# Side-chain swaps in a nanobody against ribosomal protein uS10

A surface built largely from β-strands poses a mixed chemical problem: exposed backbone groups need hydrogen-bond partners, while nonpolar patches lie among charges that are costly to strip of water. The target here, the mammalian small ribosomal subunit protein uS10, presents such a surface beside a helix. All structures and binding effects below are computed estimates that await experimental confirmation.

Target sequence: AFKDTGKTPVEPEVAIHRIRITLTSRNVKSLEKVCADLIRGAKEKNLKVKGPVRMPTKTLRITTRKPCGEGSKTWDRFQMRIHKRLIDLHSPSEIVKQITSISIEPGVEVEVTIADA

Starting nanobody sequence: DVQLVESGGGLVQAGGSLRLSCAASGYLFEFMRMYWGRQAPGKGREWVSGISSDGGDTAYASSVKGRFTISRDNAKNTLYLQMNNLKPEDTALYYCAKYSRFDPERDYWGQGTQVTVSS

Numbering is sequential along each chain and follows no antibody scheme. Each variant is made from, and compared with, the best design so far, called the template. Residues belong to the binder unless assigned to the target.

## p.Tyr27Phe and p.Met32Val

In CDR1, Tyr27 rests against target Thr113 and Met32 against target Glu111. If both swaps are introduced, the predicted verdict for binding is severe impairment. The variant cannot be placed reliably, so contacts do not show whether the lost hydroxyl or the shorter, branched valine is responsible. The starting design remains the template.

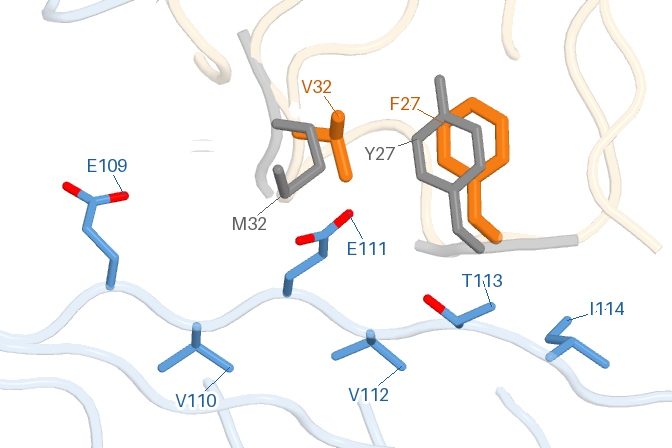
The p.Tyr27Phe and p.Met32Val swaps, with old side chains in gray, new ones in orange and target residues Glu109 to Ile114 in blue. Here and below, any dashes link polar atoms that lie close in one sampled model; the description keeps to bonds found in a majority of the models.

## p.Phe31Leu, p.Tyr99Leu and p.Ser100Gly

Phe31 in CDR1 contacts target Thr100 and Val112. In CDR3, Tyr99 grazes target Glu109, and Ser100 grazes target Glu109 and Glu111. With these swaps, the binder is predicted to rank above the template.

Leu31 keeps only target Val112, Leu99 has no lasting contact, and Gly100 brushes target Glu109. Nearby, Lys98 gains packing against target Glu111, which may reflect a better-seated loop, but no single swap can be credited. All three are carried forward.

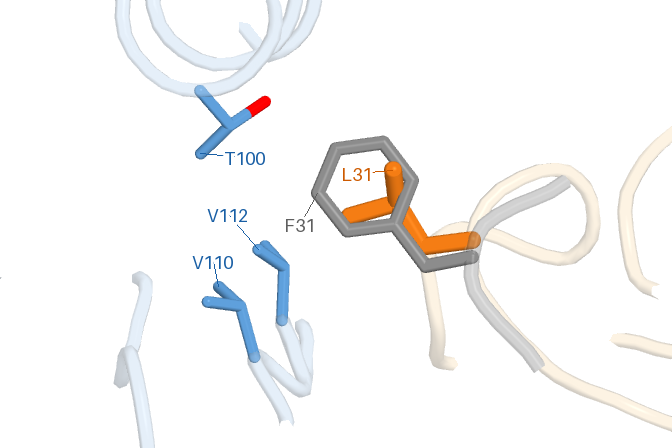
The p.Phe31Leu swap with target Thr100, Val110 and Val112.

## p.Lys98Arg

Lys98 in CDR3 lies against target Glu111 and forms a salt bridge with it. Predicted binding after the swap is reduced. Arg98 makes both of the same interactions, so the contacts do not explain the loss; its broader guanidinium group may simply fit less well. Lys98 stays.

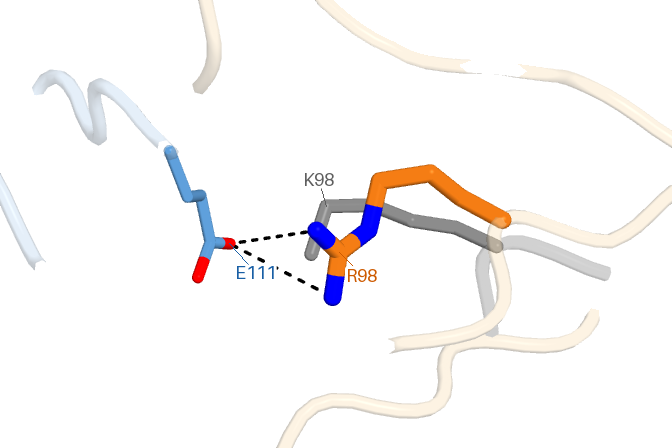
The p.Lys98Arg swap beside target Glu111.

## p.Leu28Phe and p.Ser53Glu

Leu28 in CDR1 touches target Lys97 and Val112 and shares a backbone hydrogen bond with the latter. Ser53 in CDR2 has no stable contact. In this variant, the modelled association with the target is stronger than in the template.

Phe28 keeps those interactions and adds target Ser93, Val96 and Ile114, spanning helix and strand. Elsewhere, Arg101 gains packing against target Glu109, while Glu30 loses its packing against target Lys97. Since Glu53 also lacks a stable contact, the larger nonpolar ring is the likelier cause, although it is not tested alone. Both swaps enter the template.

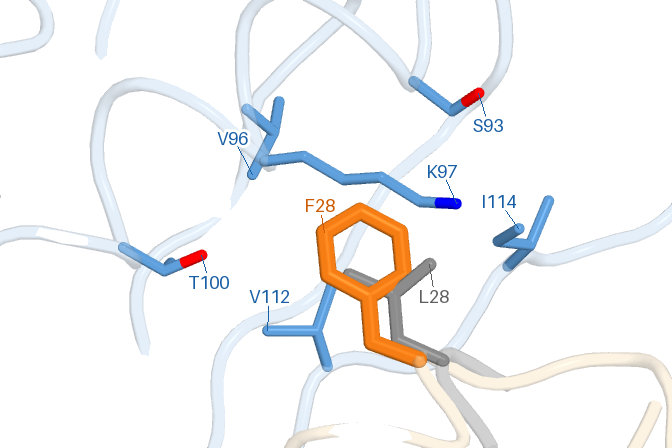
The p.Leu28Phe swap among target Ser93, Val96, Lys97, Val112 and Ile114.

## p.Gly26Arg and p.Arg101Ile

Gly26 in CDR1 pairs backbone to backbone with target Ile114. Arg101 in CDR3 hydrogen-bonds to the backbone of target Pro106, and meets target Glu109 through packing and a hydrogen bond from its own backbone. Of template and variant, the better predicted binder is the template, by far. No dependable pose emerges. Isoleucine has no side-chain donor for target Pro106, which may contribute.

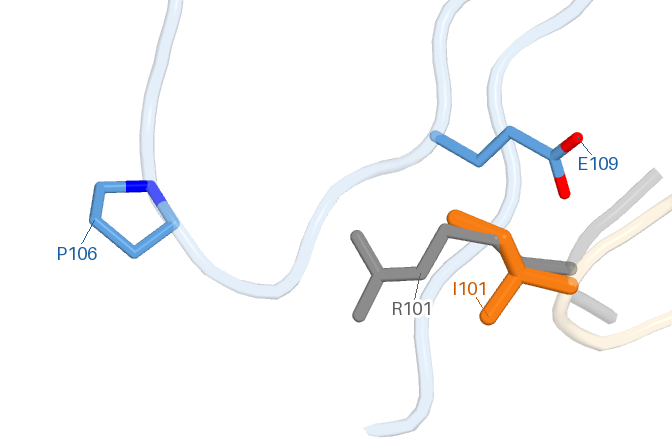
The p.Arg101Ile swap with target Pro106 and Glu109.

## p.Tyr27Lys and p.Phe102Arg

Tyr27 contacts target Thr113, while Phe102 in CDR3 nestles among target Thr24, Ser25, Arg26, Ile82 and Glu109. The binder with these swaps is expected to underperform the template greatly. Its placement is uncertain. Trading two rings for flexible cations plausibly costs packing, and Arg102 could be repelled by target Arg26.

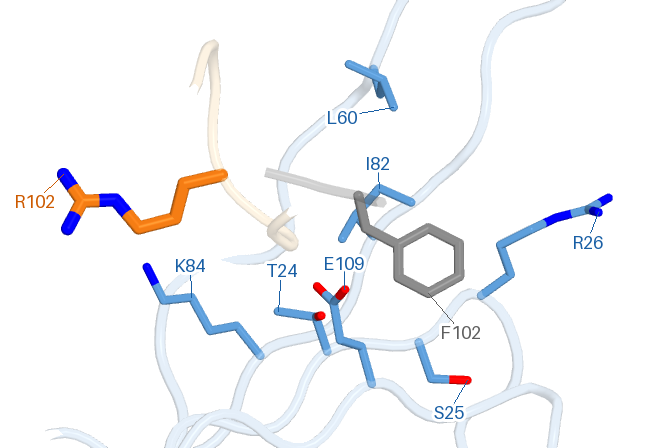
The p.Phe102Arg swap overlaid on the template's pose, near target Thr24, Arg26, Ile82 and Glu109.

## p.Arg101Lys and p.Asp103Trp

Arg101 engages target Pro106 and Glu109, and Asp103 in CDR3 forms a salt bridge with target Lys84. If these swaps are made, the computed verdict is a large impairment, and no trustworthy pose is found. Lysine keeps the charge but not the hydrogen-bonding geometry of arginine, while tryptophan adds bulk and cannot form a salt bridge. Either could matter.

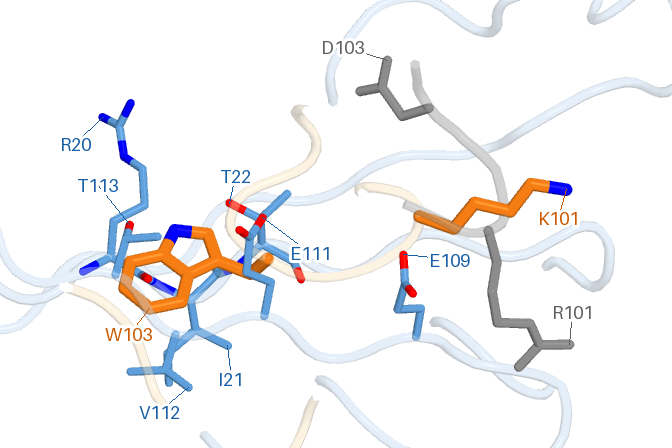
The p.Arg101Lys and p.Asp103Trp swaps overlaid on the template's pose, with target Arg20, Thr22, Glu109 and Glu111.

## p.Gly100Ser

Gly100 only brushes target Glu109, and this swap restores the starting residue. With it, the binder is predicted to rank above the template.

Ser100 now hydrogen-bonds to target Glu109, and Pro104 gains contact with target Leu60, although Lys98 loses its packing against target Glu111. A small hydroxyl donor suits a carboxylate, which probably explains the gain. It also suggests that the earlier triple swap owes its advantage to Leu31, Leu99 or both. Ser100 joins the template.

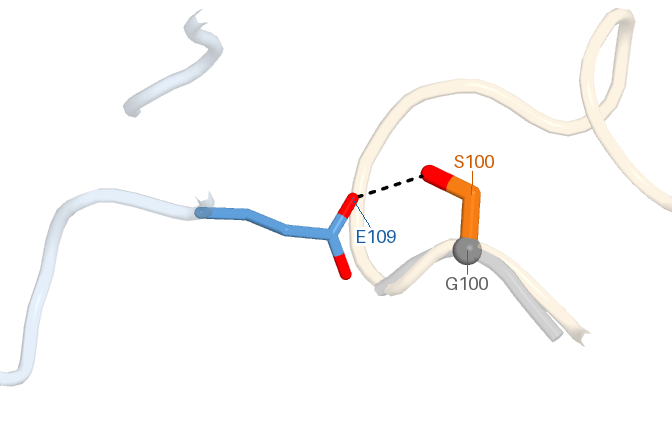
The p.Gly100Ser swap beside target Glu109.

## p.Gly26Arg, p.Leu31His and p.Arg106Asn

Gly26 bonds to the backbone of target Ile114, and Leu31 touches target Val112. Arg106 in CDR3 lies against target Thr22 and Glu111, forming a salt bridge with the latter. In this variant, the modelled association is much weaker than in the template.

Arg26 keeps the backbone bond and adds a salt bridge to target Asp116, while His31 touches and hydrogen-bonds to target Thr100. However, Asn106 only skims target Lys84 and Glu111, and framework Asp1 loses its backbone bond to target Ile114. The losses, including the Arg106 salt bridge, apparently outweigh the new polar contacts.

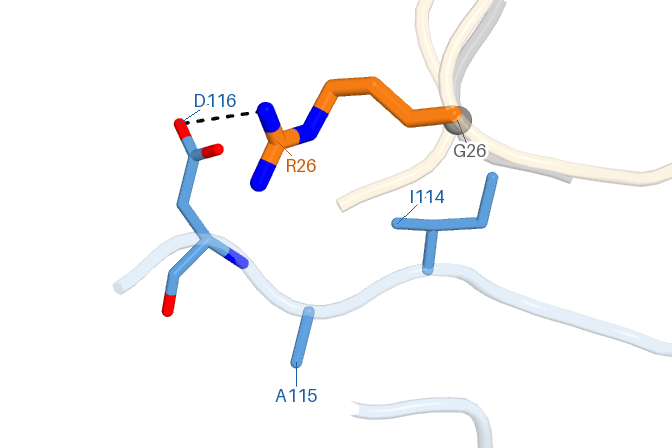
The p.Gly26Arg swap with target Ile114, Ala115 and Asp116.

## p.Phe28Leu, p.Met32Arg and p.Glu53Ser

Phe28 spans the target's helix and strand, Met32 lies against target Glu109 and Glu111, and Glu53 has no lasting contact. Of template and variant, the template is predicted to bind far better.

Leu28 no longer reaches target Ser93 or Ile114, Ser53 remains unengaged, and Asp1 loses its backbone bond. Arg32 forms salt bridges with both target glutamates, and Glu30 and Leu31 gain some packing. These additions may be too little to offset the missing ring and the cost of burying charge.

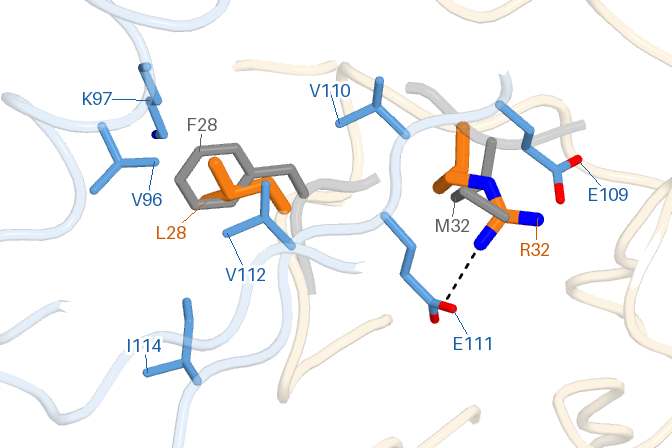
The p.Phe28Leu and p.Met32Arg swaps with target Val96, Lys97, Glu109, Glu111 and Val112.

## p.Arg101His and p.Pro104Glu

Arg101 bonds to target Pro106 and Glu109, while Pro104 in CDR3 rests on target Leu60. The binder with these swaps is expected to fall far short of the template. Its pose shifts, leaving His101 scarcely touching target Glu109 and Glu104 without a steady partner. Lost hydrogen bonds and the loss of proline's rigidity may both unsettle the loop.

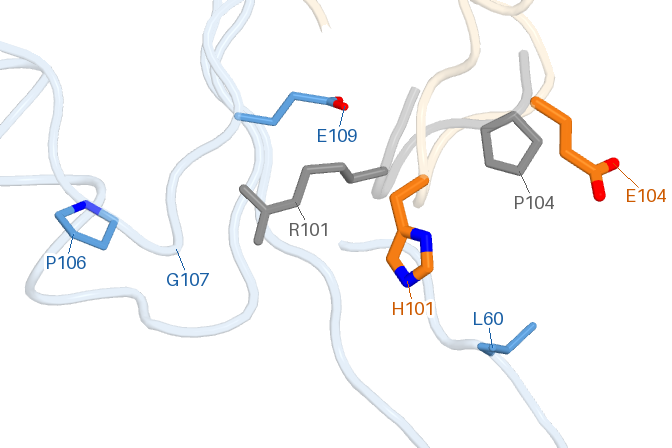
The p.Arg101His and p.Pro104Glu swaps with target Leu60, Pro106, Gly107 and Glu109.

## p.Tyr27Asn and p.Arg106Leu

Tyr27 contacts target Thr113, and Arg106 engages target Thr22 and Glu111. If both are swapped, the predicted verdict is severe impairment. The complex has no reliable geometry, but asparagine offers less packing surface than tyrosine and leucine cannot pair with a carboxylate, so both swaps are plausible causes.

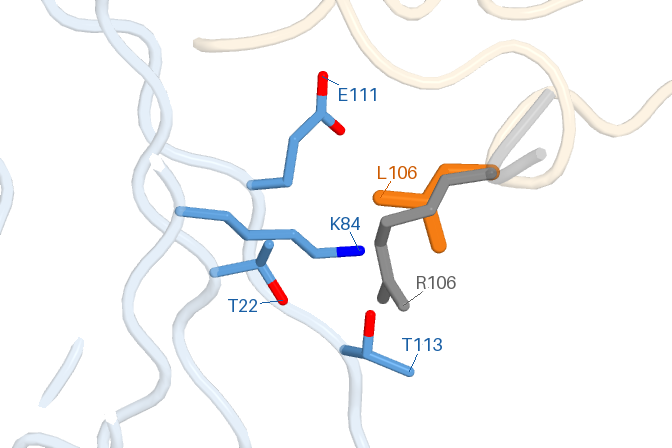
The p.Arg106Leu swap with target Thr22, Lys84, Glu111 and Thr113.

## p.Arg101Pro and p.Arg106Asn

Arg101 meets target Pro106 and Glu109, while Arg106 meets target Thr22 and Glu111. With these swaps, the binder is computed to rank far below the template, and its position is unresolved. Proline lacks a backbone amide hydrogen, and removing two positive charges probably lessens attraction to the target's glutamates.

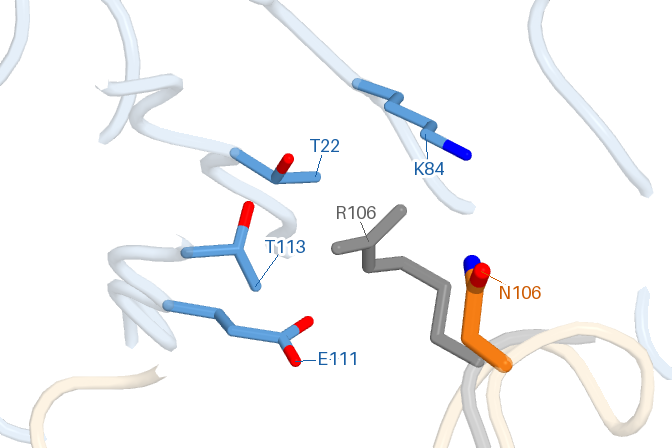
The p.Arg106Asn swap overlaid on the template's pose, with target Thr22, Lys84, Glu111 and Thr113.

## p.Ser100Arg and p.Arg101Gly

Ser100 and Arg101 both hydrogen-bond to target Glu109, and Arg101 also reaches target Pro106. Predicted binding after the swaps is sharply reduced, with no credible pose to inspect. Net charge is preserved as the arginine moves by one position, which suggests that side-chain placement or loop shape matters beyond charge alone.

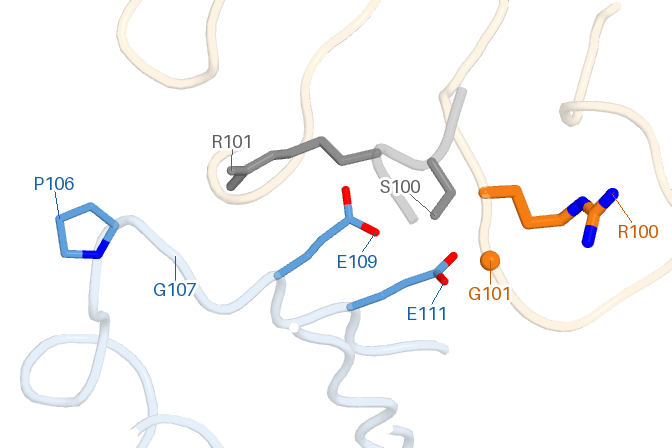
The p.Ser100Arg and p.Arg101Gly swaps overlaid on the template's pose, with target Pro106, Gly107, Glu109 and Glu111.

## p.Arg101Tyr, p.Phe102Tyr and p.Arg106Asp

Arg101 engages target Pro106 and Glu109, Phe102 covers the patch around target Thr24 and Ile82, and Arg106 pairs with target Glu111. In this variant, the computed association is far weaker than in the template.

The binder shifts. Tyr101 makes only glancing contacts, Tyr102 lies against target Thr24, Lys58, Ile82 and Lys84, and Asp106 has no stable partner. Asp1 and Phe28 both lose their hold on target Ile114. Repulsion between Asp106 and target Glu111 may contribute, although the three swaps cannot be separated.

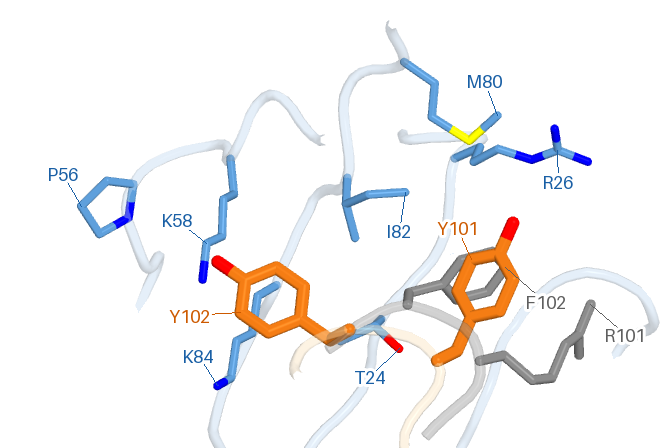
The p.Arg101Tyr and p.Phe102Tyr swaps with target Thr24, Arg26, Lys58, Ile82 and Lys84.

## p.Gly26Asn and p.Tyr27Arg

Gly26 and Tyr27 run along a target strand, at Ile114 and Thr113 respectively. Of template and variant, the better predicted binder is the template, by a wide margin. The variant yields no reliable arrangement. Replacing the conformationally permissive glycine or its aromatic neighbour may disturb the backbone pairing of CDR1.

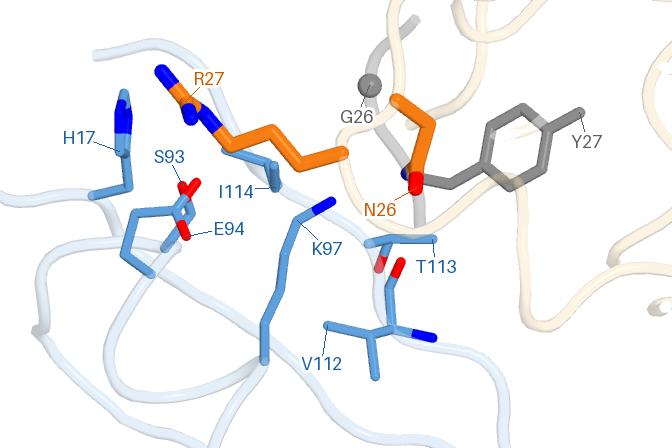
The p.Gly26Asn and p.Tyr27Arg swaps overlaid on the template's pose, with target Lys97, Val112, Thr113 and Ile114.

## p.Glu30Tyr, p.Met32Lys and p.Phe102Ser

Glu30 in CDR1 forms a salt bridge with target Lys97, Met32 contacts target Glu109 and Glu111, and Phe102 covers the patch around target Ile82. The binder with these swaps is predicted to underperform the template severely. Its new contacts cannot be assigned, but giving up an ion pair and a broad ring contact could weaken both loops at once.

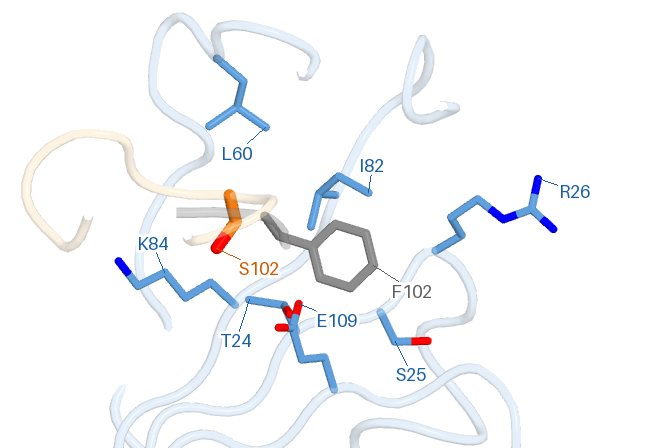
The p.Phe102Ser swap with target Thr24, Ser25, Arg26, Ile82 and Glu109.

## p.Phe102Met

Phe102 touches target Thr24, Ser25, Arg26, Ile82 and Glu109. If methionine is introduced, the predicted verdict is impairment.

Met102 keeps target Thr24, Ser25 and Ile82 and adds target Gly107, but loses target Arg26 and Glu109. Arg101 also loses its packing against target Glu109. This isolated swap suggests that a flat, rigid ring fills the site better than a flexible nonpolar chain. Phe102 stays.

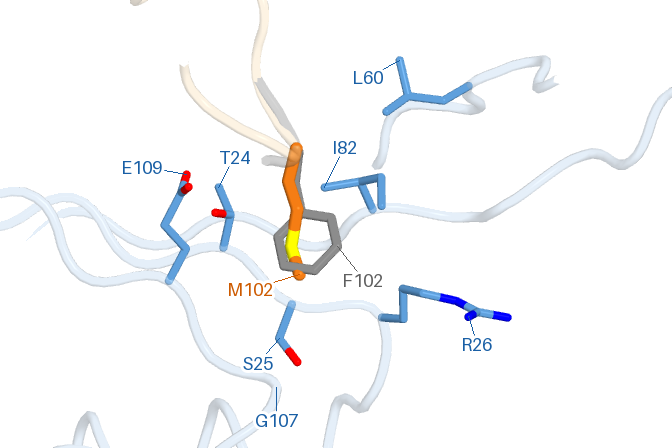
The p.Phe102Met swap with target Thr24, Ser25, Arg26, Ile82, Gly107 and Glu109.

## p.Asp103Gln

Asp103 forms a salt bridge with target Lys84. With glutamine, the binder is expected to rank alongside the template. Gln103 hydrogen-bonds to that lysine and lies against both it and target Thr24, while Arg106 loses contact with target Thr22. The new interactions seem to roughly balance those lost, and the template keeps Asp103.

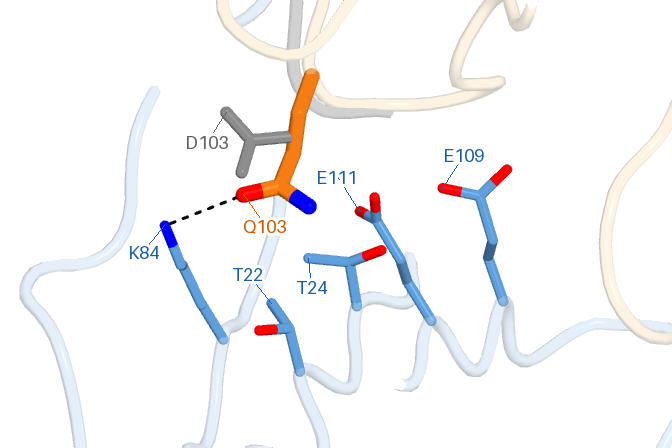
The p.Asp103Gln swap with target Thr22, Thr24 and Lys84.

## The design with p.Leu28Phe, p.Phe31Leu, p.Ser53Glu and p.Tyr99Leu

The best design of the series differs from the start by these four swaps, with serine restored at position 100. It is predicted to bind far better than the start, and its interface is modelled with confidence.

Final sequence: DVQLVESGGGLVQAGGSLRLSCAASGYFFELMRMYWGRQAPGKGREWVSGISEDGGDTAYASSVKGRFTISRDNAKNTLYLQMNNLKPEDTALYYCAKLSRFDPERDYWGQGTQVTVSS

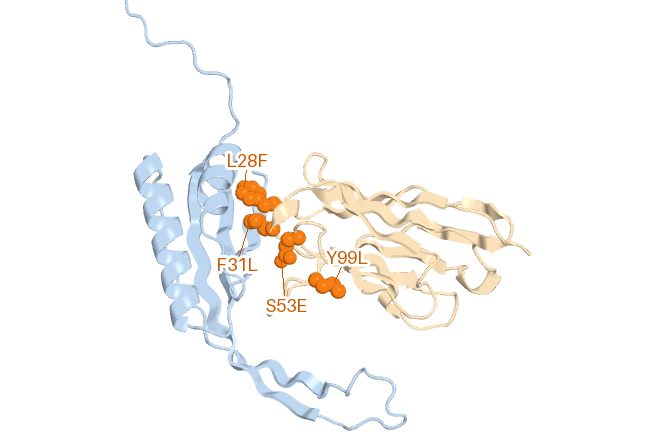
The whole final complex, with the target in pale blue, the binder in pale orange and side chains that differ from the start as orange spheres.

## What uS10 asks of a binder

The predictions favor an interface carried by CDR1 and CDR3. Asp1, Gly26 and Phe28 pair with the target backbone at Ile114 and Val112. Position 28 appears to suit a large aromatic side chain that also reaches the target helix, supported by packing from Tyr27, Leu31 and Met32 and by acidic Glu30 facing target Lys97.

In CDR3, single swaps favor lysine over arginine at 98, serine over glycine at 100, and phenylalanine over methionine at 102. Target Glu111 is met by the cations Lys98 and Arg106, and target Glu109 by hydrogen bonds from Ser100 and Arg101. Pro104 covers target Leu60, and Glu105, which is never varied, pairs with target Lys58. Position 103 accepts either aspartate or glutamine opposite target Lys84.

The predictions argue against replacing Gly26, Tyr27, Met32, Arg101 or Arg106. Every variant that does so ranks far lower, although none changes one of these residues alone. They also caution against giving up established packing and backbone bonds for extra salt bridges, and against assuming that side chains of equal charge are interchangeable.